Scientist: The target is Placenta associated 8, tandem duplicate 1, from Percomorphaceae.

Target sequence: MAVTNQPGRYEPSDFQTGLCDCCEDFRTCCYGFFCFPCLGCSIASDMDECCLCGTGMPIRSVYRTRYNIRGSLCQDYLTAGCFPICATCQLKRDIDRRKEQGIF

Starting nanobody, numbered sequentially along the chain: QVQLQESGGGLVQAGGSLRLSCAASGRTDSIIIMAWFRQTPGKEREFVAAISWSSGETLYADSVKGRLTISRGNAKNTVSLQMNVLKPDDTAVYYCAAAAIEEDEPEVYWGQGTQVTVSS

Colleague: Every structure and effect described here is a computed prediction rather than a measurement.

Scientist: What happens with E57D/A99Q in the nanobody?

Colleague: It comes out behind the starting design in the prediction. Originally, Glu57 in CDR2 rests against target Phe26, and Ala99 in CDR3 against target Phe33 and Phe34. The variant has no reliable pose, so its new contacts are unknown. Aspartate may fall short of its ring, or polar glutamine may fit poorly beside the other two.

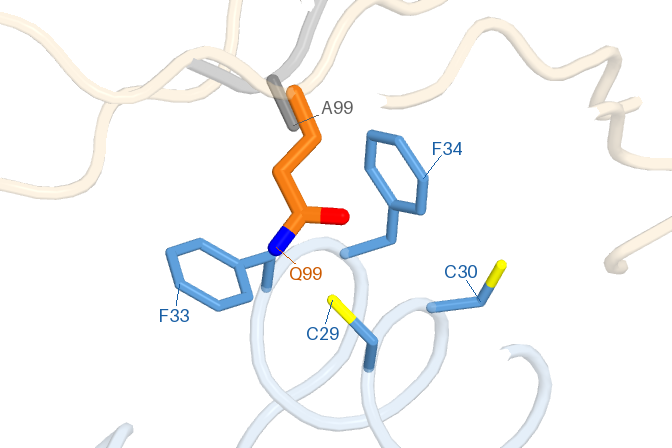
A99Q near target Cys29, Cys30, Phe33 and Phe34, with the old side chain gray, the new one orange and target residues blue, as in all close-ups. In every panel, a dashed line is a polar contact in that particular model; the text counts only contacts that most of the models share.

Scientist: And A99Y/E107V, both in CDR3?

Colleague: That is expected to reduce affinity, and the placement becomes uncertain. Glu107 only grazes target Phe33, so it has little contact to lose. Tyrosine might seem a natural partner for phenylalanines, but a site that holds alanine's methyl group may lack room for a ring.

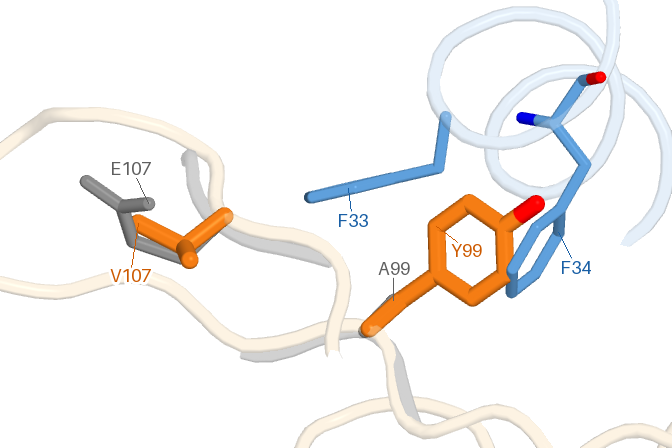
A99Y/E107V overlaid on the earlier pose, with target Phe33 and Phe34.

Scientist: How does A50I/L59Q in CDR2 fare?

Colleague: It falls behind in the prediction. In the baseline, Ala50 touches target Phe26, while Leu59 covers Phe26, Arg27 and Cys30. No dependable pose emerges. Glutamine puts an amide on a largely nonpolar patch and isoleucine adds bulk nearby, so either could be responsible.

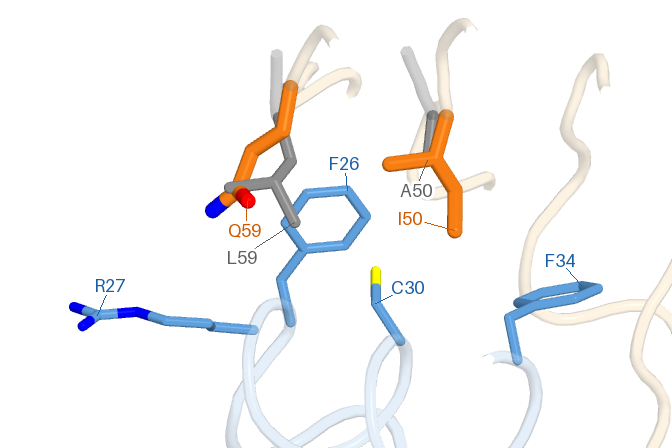
A50I/L59Q with target Phe26, Arg27, Cys30 and Phe34.

Scientist: What about E107P/V108T in CDR3?

Colleague: Affinity is expected to drop, with no clear binding arrangement. Val108 lies against target Phe33 and Phe34. Threonine keeps its shape but trades a methyl for a hydroxyl, which is costly to bury without a hydrogen-bond partner. Proline at the peripheral position 107 could also distort the loop.

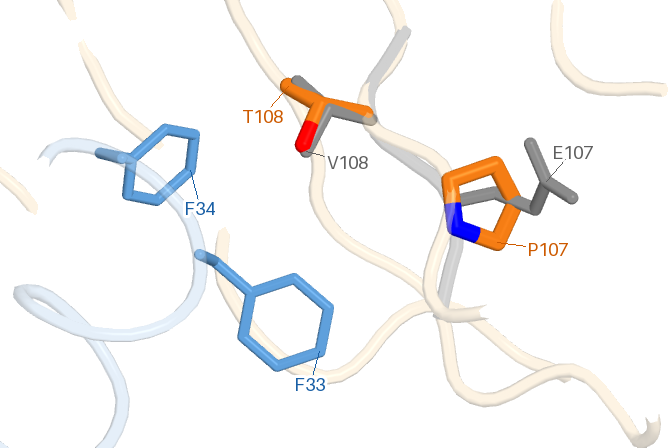
E107P/V108T overlaid on the earlier pose, with target Phe33 and Phe34.

Scientist: Suppose the substitutions are S52T/A99R.

Colleague: The prediction puts that behind the baseline and cannot place it reliably. Ser52 in CDR2 sits against target Phe26, where threonine adds a branch. Arginine brings a long, charged chain to the spot beside target Phe33 and Phe34, plausibly a poor match in both size and polarity.

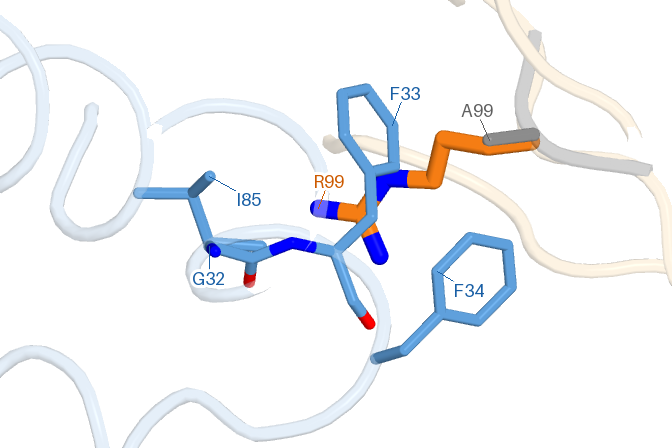
A99R overlaid on the earlier pose, with target Gly32, Phe33, Phe34 and Ile85.

Scientist: What does I33V/A35M do in CDR1?

Colleague: It is expected to reduce affinity. Ile33 reaches widely, meeting target Phe26, Cys29, Cys30 and Phe34, and Ala35 also meets Phe34. The variant's pose is unresolved. Valine may leave a gap while methionine crowds Phe34, so staying hydrophobic appears insufficient when the shape changes.

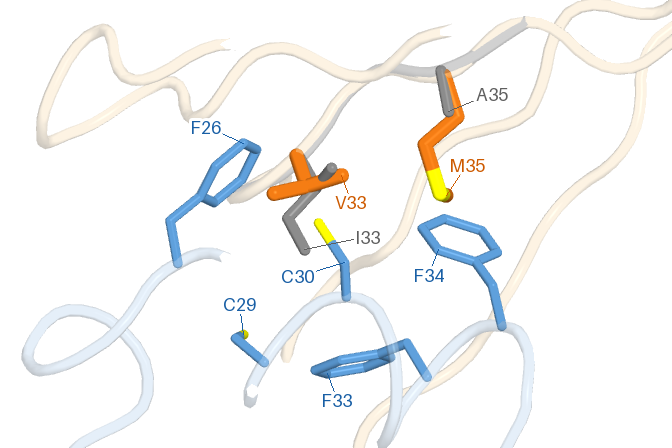
I33V/A35M overlaid on the earlier pose, with target Phe26, Cys29, Cys30, Phe33 and Phe34.

Scientist: And A50T/S52G in CDR2?

Colleague: It comes out about level in the prediction, so the baseline stays. Both original residues touch target Phe26. Thr50 instead meets Cys30 and Phe34, Gly52 only brushes Phe26, and the nanobody's Ile33 loses Phe34. The gains and losses seem to cancel.

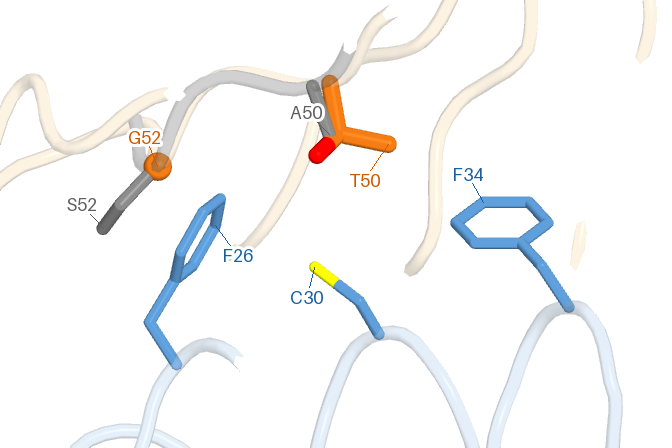
A50T/S52G with target Phe26, Cys30 and Phe34.

Scientist: How about A97Y/A99W in CDR3?

Colleague: That one lands behind in the prediction, without a trustworthy pose. Both alanines touch target Phe34, and Ala99 also touches Phe33. Small side chains probably leave room for the target's rings, and two large aromatics would fill it. Glutamine, tyrosine, arginine and tryptophan at 99 all accompany losses, though always with a second substitution.

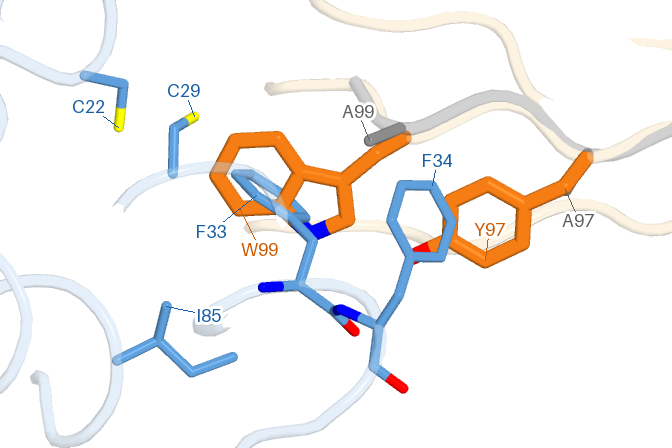
A97Y/A99W overlaid on the earlier pose, with target Cys22, Cys29, Phe33, Phe34 and Ile85.

Scientist: What follows from E105L/P106A in CDR3?

Colleague: It comes out far ahead in the prediction and becomes the baseline. Glu105 has no consistent partner, whereas Leu105 lies against target Phe83. Ala106 keeps proline's contacts with target Phe33 and Ile85. The nanobody's Asp104 now reaches Cys20 and Phe83, while Ala50 loosens from Phe26, and Leu59 from Phe26 and Arg27. Leucine suits an aromatic surface, and removing proline may let the loop settle there, but their contributions cannot be separated.

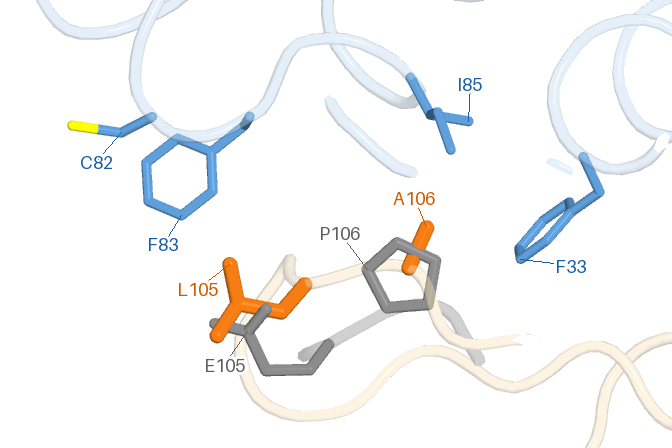
E105L/P106A with target Phe33, Cys82, Phe83 and Ile85.

Scientist: From that baseline, what does T58A/L105P do?

Colleague: It is expected to reduce affinity. Position 58 in CDR2 skims target Phe26 either way. Pro105 lacks leucine's contact with target Phe83, the nanobody's Asp104 leaves Cys20 and Phe83, and Ala99 leaves Phe34. Ala50 and Leu59 regain Phe26, apparently without compensating. This suggests that the CDR3 contacts around Phe83 matter more.

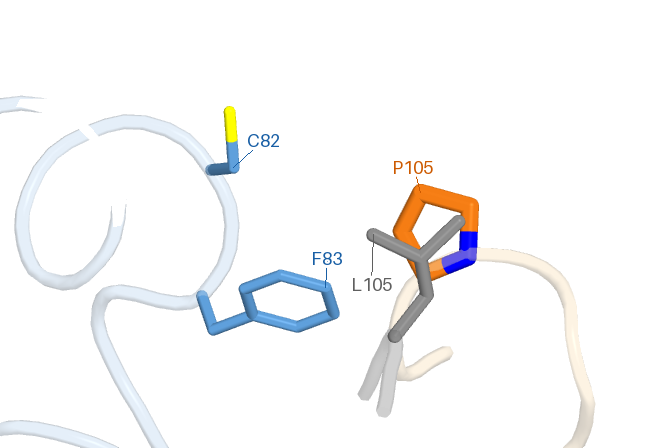
L105P with target Cys82 and Phe83.

Scientist: And A35L/S52I, across CDR1 and CDR2?

Colleague: It trails far behind in the prediction, with no settled pose. Ala35 sits against target Phe34 and Ser52 against target Phe26. Both replacements are greasier but also larger, so crowding is a reasonable inference. That fits the earlier variants carrying Met35 or Thr52.

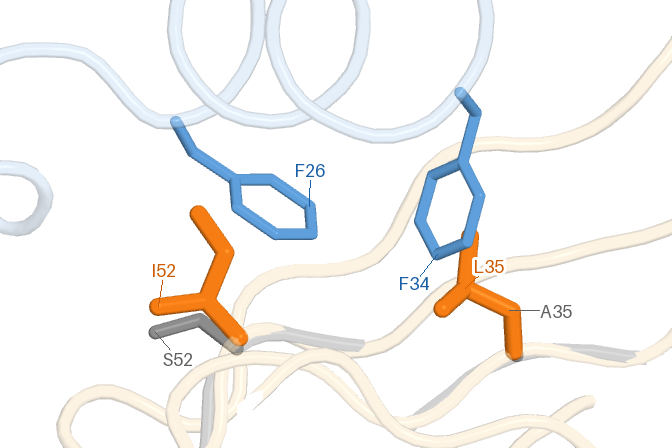
A35L/S52I overlaid on the earlier pose, with target Phe26 and Phe34.

Scientist: What is the effect of A50M/E57R in CDR2?

Colleague: A large drop in affinity is expected. Ala50 now only brushes target Phe26 and Cys30, while Glu57 rests on Phe26. Methionine adds length, and arginine reverses the charge. With no reliable pose for the variant, the contacts cannot say which matters.

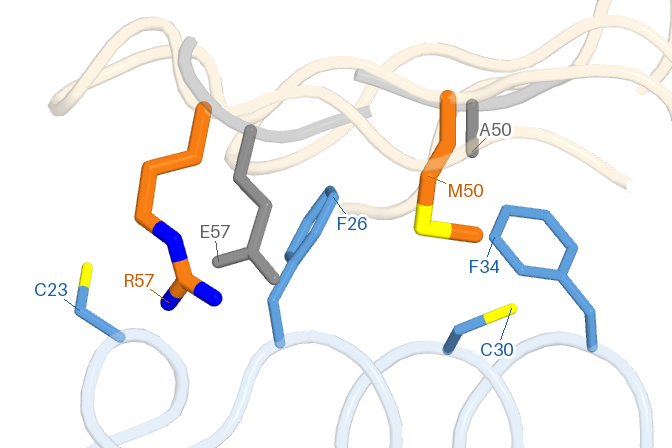
A50M/E57R with target Cys23, Phe26, Cys30 and Phe34.

Scientist: How does L59P/A106V turn out?

Colleague: The prediction places it far behind and leaves its pose uncertain. Leu59 contacts target Cys30, and Ala106 contacts target Phe33 and Ile85. Proline removes a backbone hydrogen-bond donor and could disturb the strand leaving CDR2. Valine's branch may fit poorly at 106, although the starting proline shows that more than a methyl can fit there.

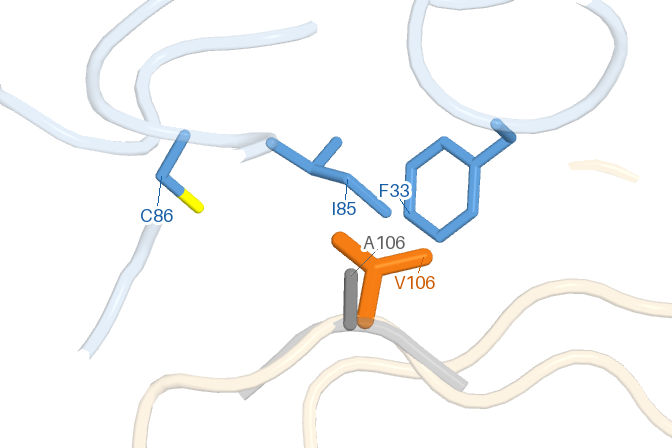
A106V overlaid on the earlier pose, with target Phe33, Ile85 and Cys86.

Scientist: And A50V/L105D?

Colleague: That is expected to reduce affinity sharply, and no dependable pose remains. Aspartate puts a charge where Leu105 covers target Phe83, probably sacrificing hydrophobic contact. Valine enlarges Ala50 near target Phe26 and Cys30, but similarly sized threonine is tolerated alongside Gly52, so bulk at 50 is a doubtful explanation by itself.

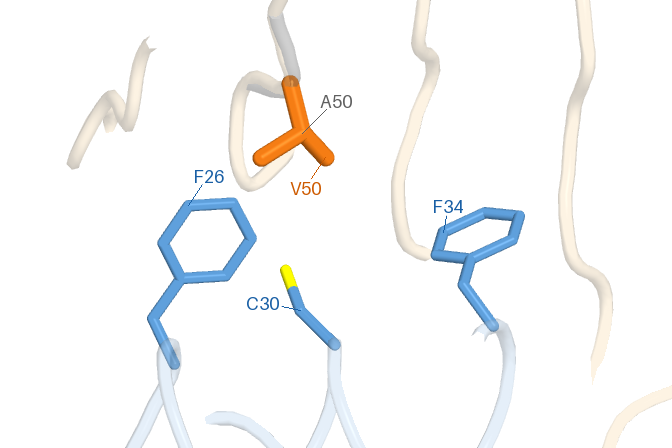
A50V with target Phe26, Cys30 and Phe34.

Scientist: What about A100L/D104R in CDR3?

Colleague: The pair is expected to enhance affinity and is carried forward as the baseline. Leu100 only grazes target Phe33, as alanine does, and Arg104 keeps aspartate's partners, target Cys20 and Phe83. Elsewhere, the nanobody's Ile33 gains Phe33 and Ala97 gains Phe34. Arginine's long chain may lie well along a nonpolar surface, or the whole interface may seat better, but neither substitution can take sole credit.

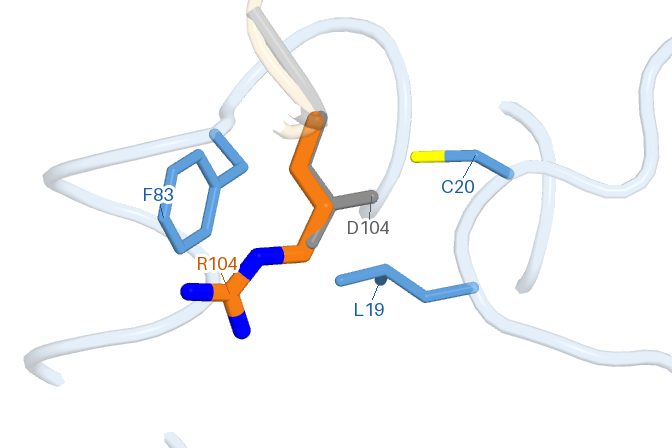
D104R with target Leu19, Cys20 and Phe83.

Scientist: And W53R/E103D on top of that?

Colleague: It comes out ahead in the prediction and becomes the baseline. Position 53 in CDR2 has no stable target contact before or after, and position 103 in CDR3 only skims target Phe83 in both. The nanobody's Ile101 gains Cys86, while Ala97 and Ala99 lose Phe34. These contacts do not explain the gain, which may be indirect.

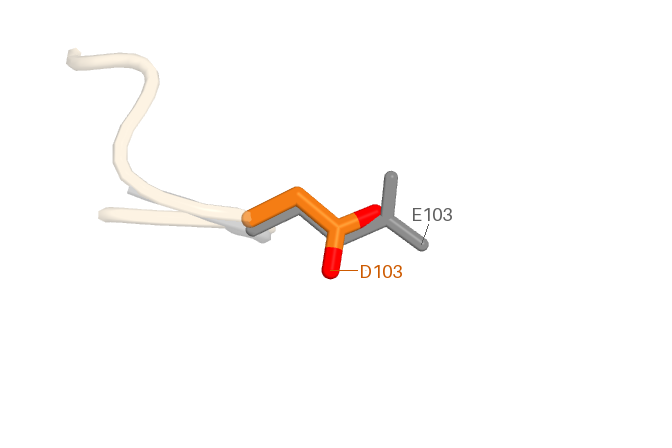
E103D, with no target residue close enough to be drawn.

Scientist: Which design is best overall?

Colleague: That last one, carrying W53R/A100L/E103D/D104R/E105L/P106A. It is far ahead of the start in the prediction, with a confidently modelled interface.

Final sequence: QVQLQESGGGLVQAGGSLRLSCAASGRTDSIIIMAWFRQTPGKEREFVAAISRSSGETLYADSVKGRLTISRGNAKNTVSLQMNVLKPDDTAVYYCAAALIEDRLAEVYWGQGTQVTVSS

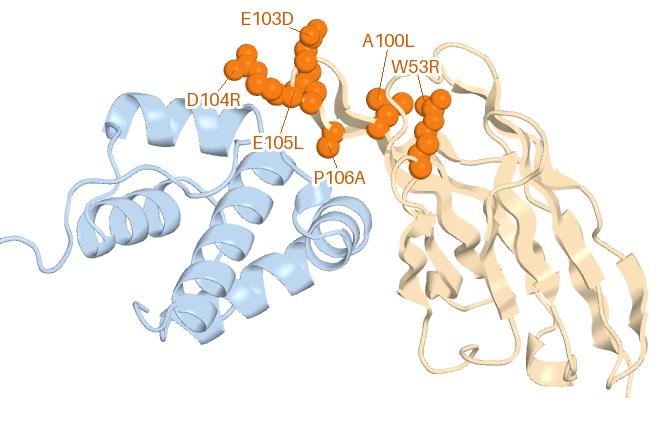
The final complex, with the target pale blue, the nanobody pale orange and side chains that differ from the start as orange spheres.

Scientist: So what does this target want from a binder?

Colleague: The predictions favor close nonpolar packing on its helical Phe26, Phe33 and Phe34, extended to Phe83 in a loop. In the nanobody, Ile33 spans the first three, with Cys29 and Cys30. Val108 covers Phe33 and Phe34, framework Phe37 meets Phe34, and Leu59 meets Cys30. Ile32 and Ile101 both reach Cys22 and Phe33, and Ile101 adds Cys20 and Cys86. These positions appear to suit hydrophobic side chains.

Small residues are favored directly against the rings: Ala35 at Phe34, Ser52 at Phe26 beside Glu57, Ala99 at Phe33, and Ala106 at Phe33 and Ile85. The extension uses hydrophobic Leu105 on Phe83 and the long chain of Arg104 along Leu19, Cys20 and Phe83.

The predictions argue against enlarging 35, 52 or 99, putting polar groups at 59 or 108, placing an acid at 105, and introducing proline at 59 or 105. Since every variant pairs two substitutions, each preference is an inference.